Biochemist: The target is an extradiol ring-cleavage dioxygenase from Actinomycetota, possibly one domain of it: MSLDRFNPDLAVHRLVQELKRDRILREEFERDPAAVAERSGLSAAEVAAIRGRDFKALFELGMHPFLLGQLSRLIFGTTEGTATSAAAEALVASLRGEDAPAS

The starting design is an 84-residue minibinder: SLEELQFQITLLELKFAKEFLLEMVKLMKKKNPNLSKKEIKKFVKEEIAFFLEGVLPFVPFSPEQLKEIRKKAKKVIKDVLEKN

A model of the two together, with the target as the first chain:
């Protein structure tokens, strides 16, 4: 289902893969995810979605749900040391076409 | 419970991981037709390892839940490698 929307060339996919392999970049991302996204060459729509934690928008832009889940954990789990079920539920709801509880 | 919900989400994420890895290996082979099975195995294993390291330390899963997660993760790796 989500594979028809999957865009393998989407810039946020590259950023997530880079974050996996670069601890210094992860630390910078933790402090200011939107700034890192912008200087990494993500589109204005991608940067705005990251700034607003709008995972549904990223999904609609073609982000694969596996990487979307990892991005959410990079934003929530690395910044505050917490991965909450509320964030995970919002991600799953967004992927299933339901409205996200927070925006 | 919160713990049970996170367990179900983790299992769902592993289903997404399988789909993602199958597509990514296909694309990697397209870009690099000489891609070895060893390189594919390394990629697949590293992706699953990174996923687990981002989840397991942060959720107090029961021993039974941890066992199931690890079993499903190994099955994802096996299934992806068997197709490639």
């Amino acid at each position: 289902m989500s594979l028809d929307r999957f865009n393998p060339d989407l810039a946020v996919h590259r950023l997530v893969q880079e974050l996996k392999r670069d601890r210094i970049l992860r630390e910078e991302f933790e402090r200011d995810p939107a700034a890192v996204a912008e200087r990494s060459g993500l589109s204005a729509a991608e940067v705005a979605a990251i700034r607003g934690r709008d995972f549904k928008a990223l999904f609609e832009l073609g982000m694969h749900p596996f990487l979307l889940g990892q991005l959410s954990r990079l934003i929530f789990g690395t910044t505050e040391g917490t991965a909450t079920s509320a964030a995970a539920e919002a991600l799953v709801a967004s992927l299933r076409g339901e409205d996200a509880p927070a925006s | 419970s919160l713990e049970e919900l996170q367990f179900q989400i983790t299992l769902l994420e592993l289903k997404f991981a399988k789909e993602f890895l199958l597509e990514m290996v296909k694309l990697m082979k397209k870009k690099n037709p000489n891609l070895s099975k060893k390189e594919i195995k390394k990629f697949v294993k590293e992706e699953i390892a990174f996923f687990l390291e981002g989840v397991l330390p942060f959720v107090p899963f029961s021993p039974e839940q941890l066992k199931e997660i690890r079993k499903k993760a190994k099955k994802v790796i096996k299934d992806v490698l068997e197709k490639n």

What does the site look like?

Structural biologist: It is largely helical. The target offers nonpolar surface at P65, F66 and L67, at F6 and P8, and at A88 and V92, along with polar Q17 and positively charged K20, R21 and R73. The binder faces it with helices 1 and 2. Every structure and outcome here is a computed prediction, untested by experiment.

Biochemist: What happens with E to T at position 13, A to S at 17 and L to Y at 27 in the binder?

Structural biologist: That variant is computed to be unfavorable. On helix 1, Y27 adds a hydrogen bond to target D9, but T13 gives up the salt bridge to target R73, and binder F16 and V55 lose contacts too. Those losses may outweigh the gain.

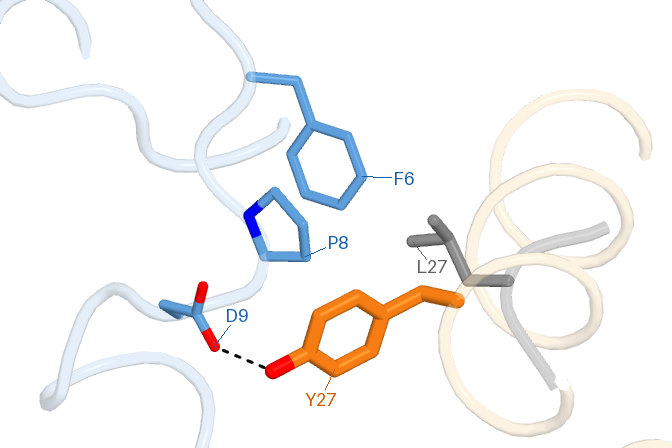
L to Y at position 27 near target F6, P8 and D9, with the old side chain gray, the new one orange and target residues blue. Dashes in these pictures mark polar contacts in a single prediction; a bond that most other predictions lack is treated as absent in the text.

Biochemist: And E to K at position 23, E to D at 47 and F to Y at 51?

Structural biologist: This is also computed to be unfavorable. On helix 2, the shorter D47 keeps the salt bridge to target K20 but loses the hydrogen bond to Q17. K23 and Y51 still meet target F6 and F66, respectively.

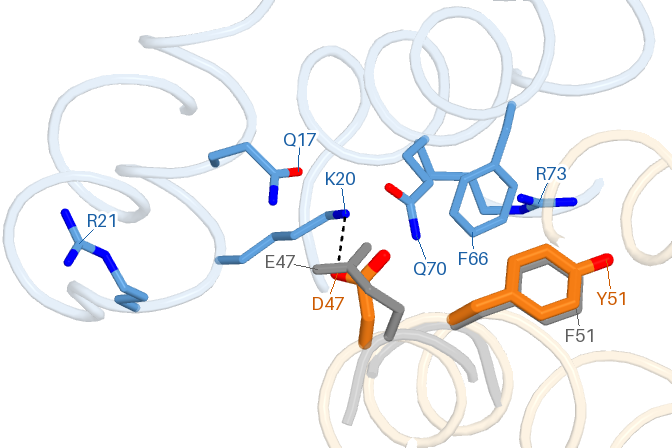
E to D at position 47 and F to Y at 51, near target Q17, K20 and F66.

Biochemist: What about F to Y at position 20, L to M at 27 and E to G at 47?

Structural biologist: Together they are computed to be unfavorable. Y20 trades a backbone hydrogen bond with target H64 for a bond to Q17, while G47 has no side chain to hold target Q17 and K20. M27 preserves the contact with target P8.

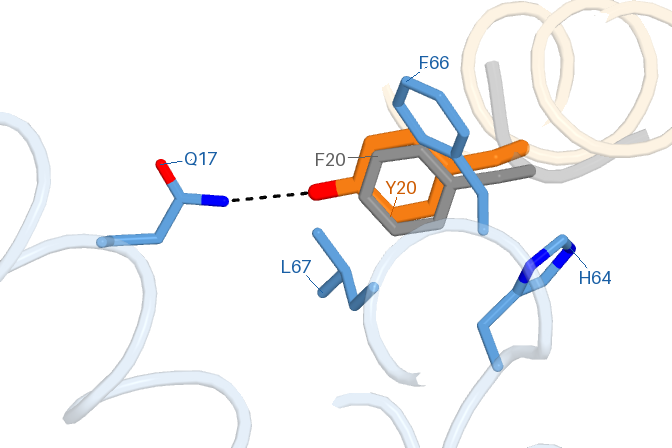
F to Y at position 20, near target Q17, H64, F66 and L67.

Biochemist: And just E to K at position 23 with F to Y at 51?

Structural biologist: The pair is computed to be neutral, so the starting design remains the template. Contacts with target F6 and F66 persist, and K23 also reaches target L3. This implicates D47 in the earlier setback, probably because aspartate is too short to reach target Q17.

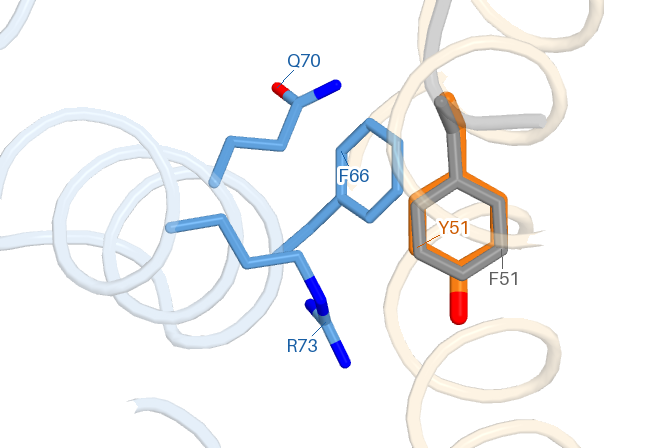
F to Y at position 51, near target F66, Q70 and R73.

Biochemist: How about L to F at position 12, E to T at 19, K to H at 31 and G to A at 54?

Structural biologist: The set is computed to be unfavorable. Yet F12 gains contact with target M1, and T19 meets target L3 and hydrogen-bonds to H64. The contacts don't explain this result.

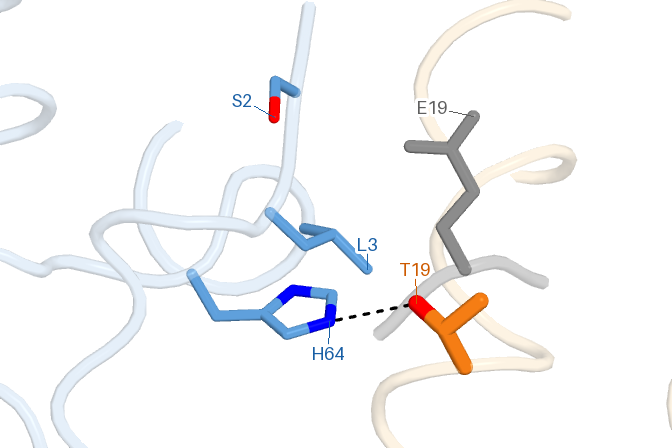
E to T at position 19, near target S2, L3 and H64.

Biochemist: What of I to Y at position 9, L to A at 12, F to R at 50 and V to L at 55?

Structural biologist: That is computed to be strongly unfavorable, and the binder cannot be placed reliably. Tyrosine may crowd target A88 and V92, where I9 sits, and R50 may repel target K20.

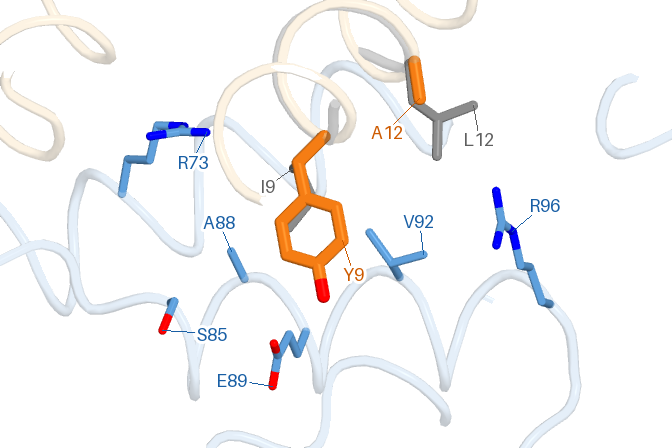
I to Y at position 9 and L to A at 12, overlaid on the template's pose near target A88 and V92.

Biochemist: And E to D at position 46 with F to L at 50?

Structural biologist: This pair is computed to be favorable and enters the template. On helix 2, L50 lies against target R21 as well as K20, and binder F51 picks up target Q70. Leucine may fit the hydrocarbon stems of those basic side chains better. Position 46 makes no lasting contact either way, though its contribution cannot be separated.

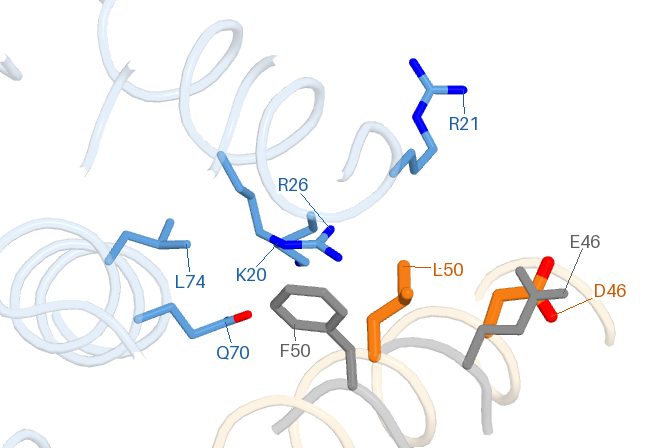
F to L at position 50 and E to D at 46, near target K20, R21 and Q70.

Biochemist: What about F to L at position 16, F to V at 20 and E to S at 47?

Structural biologist: They are computed to be strongly unfavorable, leaving no dependable binding arrangement. Both rings covering target H64 through L67 disappear, along with the carboxylate that engages target Q17 and K20. The smaller replacements probably leave too little to hold this surface.

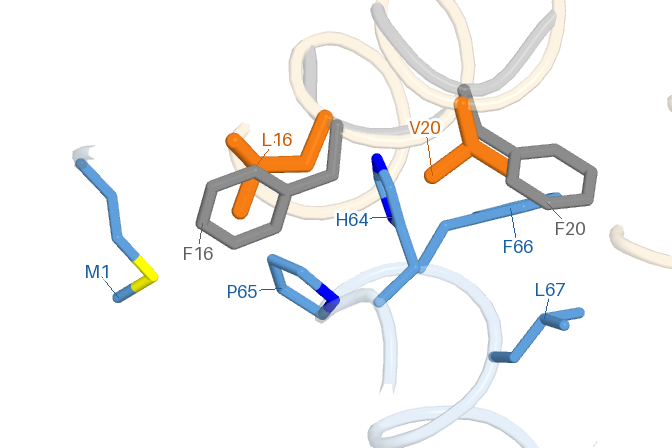
F to L at position 16 and F to V at 20, overlaid on the template's pose near target H64 through L67.

Biochemist: And E to K at position 19, F to Y at 20, L to H at 27 and F to Y at 51?

Structural biologist: That combination is computed to be unfavorable. The tyrosines retain their rings' contacts, and binder K31 gains a salt bridge to target D9. However, position 19 lets go of target L3 and binder E47 loses its bridge to target K20, which may matter more.

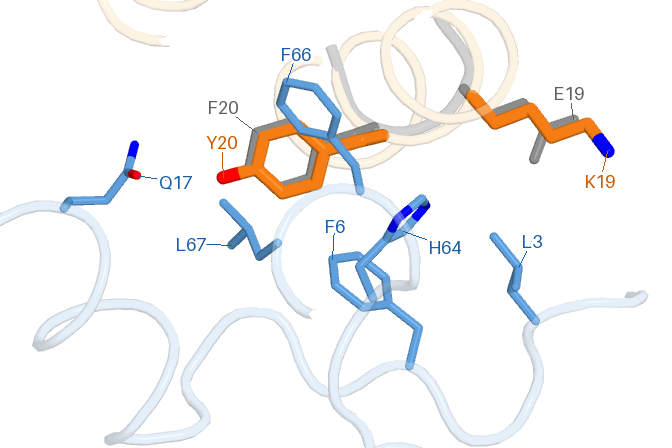
F to Y at position 20 and E to K at 19, near target L3, F6, H64 and F66.

Biochemist: How about I to W at position 9, A to Y at 17, E to W at 19 and V to W at 55?

Structural biologist: This is computed to be strongly unfavorable, with no trustworthy placement. All four side chains grow, so crowding is plausible, for instance where the small A17 already touches target F66.

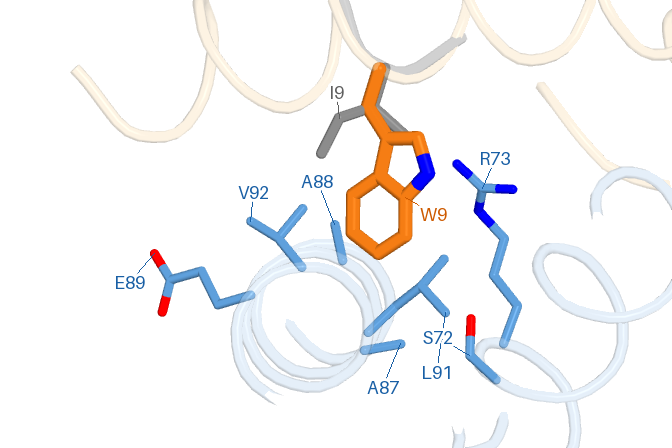
I to W at position 9, overlaid on the template's pose near target R73, A88 and V92.

Biochemist: What of E to K at position 13, L to F at 27, E to Q at 47 and F to L at 51?

Structural biologist: Again the variant is computed to be strongly unfavorable, and its docking is uncertain. It removes the negative charges paired with target R73 and K20, and K13 could repel that arginine, although no single substitution is isolated.

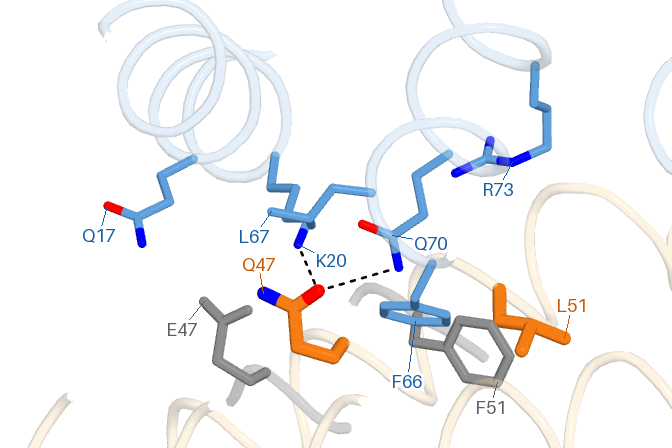
E to Q at position 47 and F to L at 51, near target Q17, K20 and F66.

Biochemist: And L to F at position 5, I to V at 9 and F to W at 20?

Structural biologist: These are computed to be favorable, and all three join the template. F5 reaches target A88, whereas L5 has no consistent partner, and position 9 still only grazes the target. W20 keeps target H64, F66 and L67 and adds Q17. The larger side chains may fill available space along helix 1.

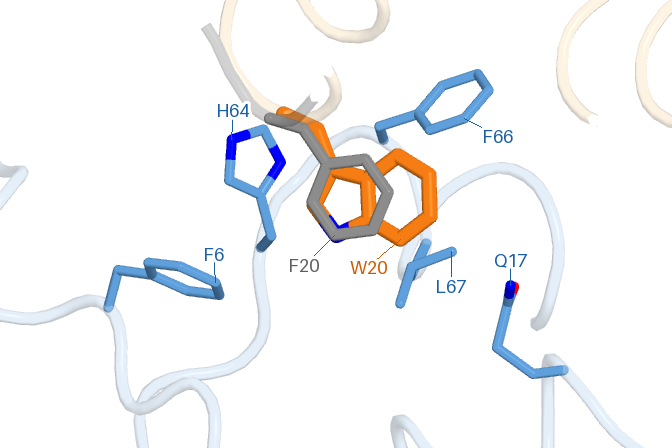
F to W at position 20, near target Q17, H64, F66 and L67.

Biochemist: What about F to G at position 5, V to L at 9, E to S at 23 and F to Q at 51?

Structural biologist: The result is computed to be strongly unfavorable, and the binder shifts. L9 meets target R73 and Q51 stays against target F66 and Q70, but G5 loses target A88, S23 loses target F6, and binder E47's bridge to target K20 breaks. Glycine may also loosen the helix.

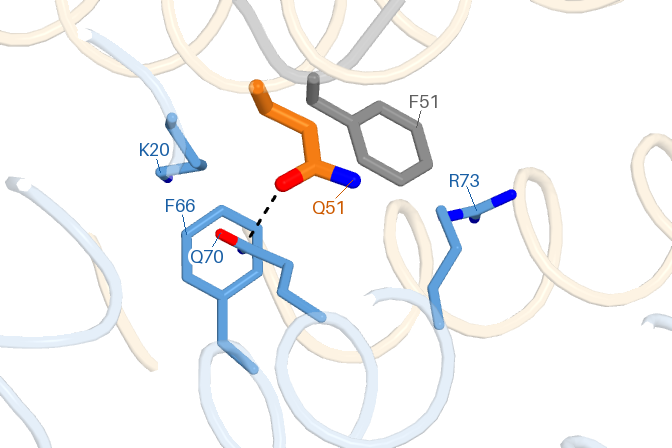
F to Q at position 51, near target K20, F66 and Q70.

Biochemist: And E to Y at position 23, V to W at 55 and F to M at 58?

Structural biologist: They are computed to be strongly unfavorable. Y23 adds target P8, W55 adds target L74 and M58 adds target E80, while binder Q6 loses a hydrogen bond to target R73 and binder L27 leaves P8. These exchanges don't readily explain so large a decline.

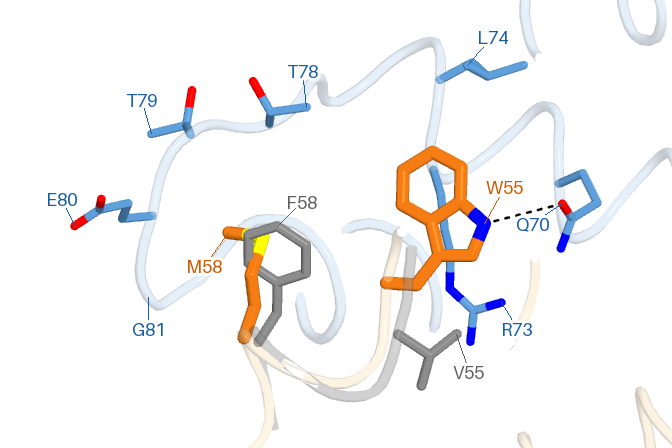
F to M at position 58 and V to W at 55, with the template overlaid on the new pose near target R73, L74 and T78.

Biochemist: How about F to L at position 5 with E to Y at 47?

Structural biologist: That pair is computed to be strongly unfavorable, without a credible docked structure. In the template, E47 bonds with target Q17, K20 and R21, a network that bulky, neutral tyrosine probably cannot sustain. Removing the ring beside target A88 may contribute.

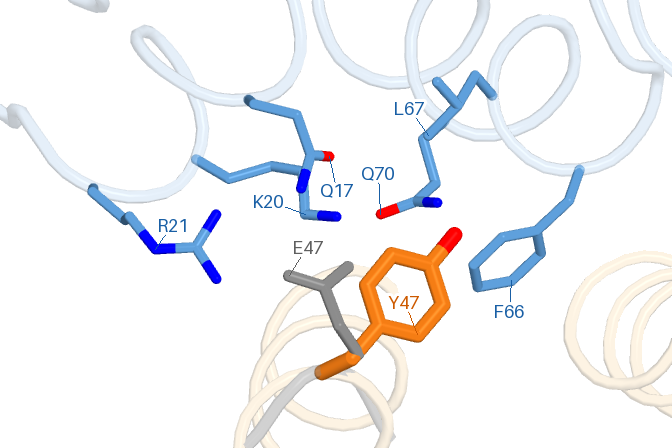
E to Y at position 47, overlaid on the template's pose near target Q17, K20 and R21.

Biochemist: What of Q to N at position 6, E to H at 19, F to Y at 58 and K to A at 83?

Structural biologist: This variant is computed to be favorable and becomes the template. N6 hydrogen-bonds to target S85 instead of R73 and T84. Where E19 only brushes the surface, H19 rests against target L3 and F6 and hydrogen-bonds to H64. Y58 keeps target T78, and position 83, on helix 3, has no regular partner. H19 plausibly helps, but the credit belongs to the group.

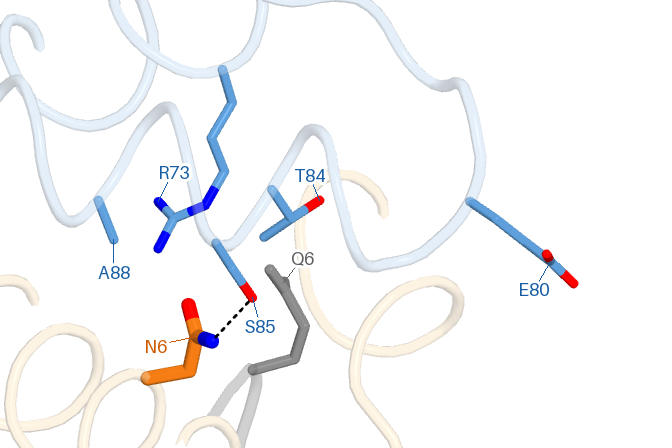
Q to N at position 6, near target R73, T84 and S85.

Biochemist: And W to E at position 20 with Y to F at 58?

Structural biologist: Those are computed to be strongly unfavorable. E20 still meets target H64, F66 and L67 but loses F6 and H13, while F58 retains target T78. The likelier cause is replacing a broad ring with a charge against largely nonpolar surface.

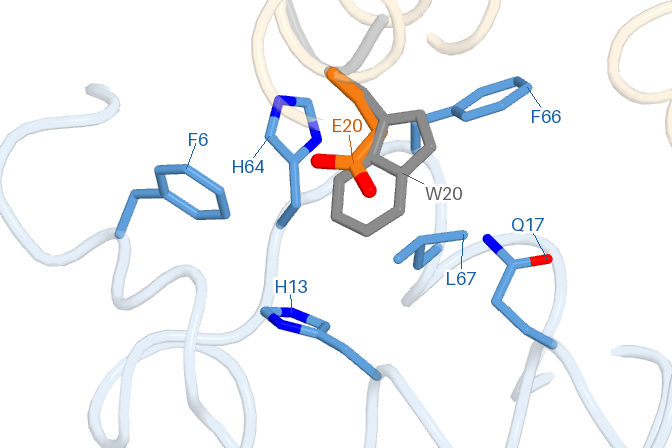
W to E at position 20, near target F6, H13, H64 and F66.

Biochemist: What about A to V at position 17, E to V at 47 and L to F at 50?

Structural biologist: The trio is computed to be strongly unfavorable, and no reliable complex emerges. V47 cannot supply the polar bonds to target Q17, K20 and R21. V17 may also crowd target F66, and F50 may fit target R21 less well.

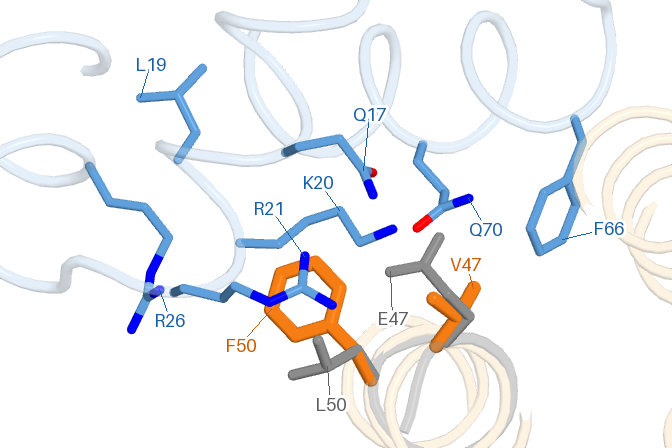
E to V at position 47 and L to F at 50, overlaid on the template's pose near target Q17, K20 and R21.

Biochemist: And A to Y at position 17, E to S at 23 and L to N at 27?

Structural biologist: This too is computed to be strongly unfavorable, with the binder's position unresolved. Tyrosine may not fit beside target F66, while S23 and N27 offer less nonpolar surface to target F6 and P8.

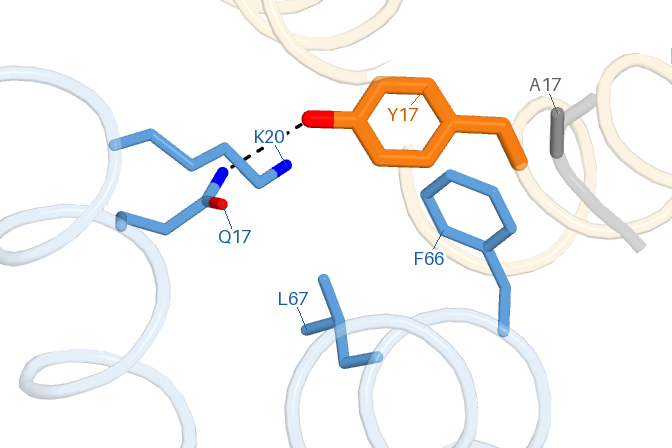
A to Y at position 17, near target Q17, K20, F66 and L67.

Biochemist: Which design comes out best?

Structural biologist: The template carrying F5, N6, V9, H19, W20, D46, L50, Y58 and A83 is computed to be far more favorable than the start, with a confidently predicted interface: SLEEFNFQVTLLELKFAKHWLLEMVKLMKKKNPNLSKKEIKKFVKDEIALFLEGVLPYVPFSPEQLKEIRKKAKKVIKDVLEAN

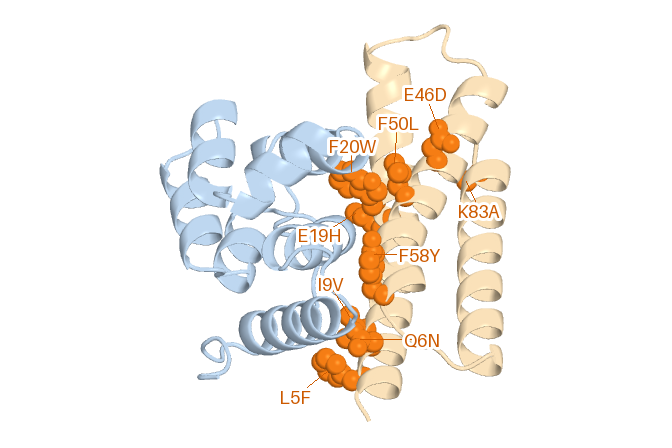
The final complex, with the target pale blue, the binder pale orange and side chains that differ from the start as orange spheres.

Biochemist: So what does this target want from a binder?

Structural biologist: The predictions favor an aromatic core supported by acidic anchors. Binder W20 covers target H64, F66 and L67, accompanied by the binder's aromatic F16 and F51 and small A17. Binder E47 has the length and charge to engage target Q17, K20 and R21, while binder E13 pairs with target R73.

Around these, they favor nonpolar F5 against target A88 and V92, L50 along target K20 and R21, and hydrogen bonds from binder N6 and H19 to target S85 and H64, though each arrives with other substitutions.

They disfavor variants that shorten or neutralize E47, remove E13's negative charge, put a small or charged residue at position 20, or add bulk at 9, 17 or 55. Most of these lessons are inferred from grouped substitutions, and extra contacts alone do not ensure better predicted binding.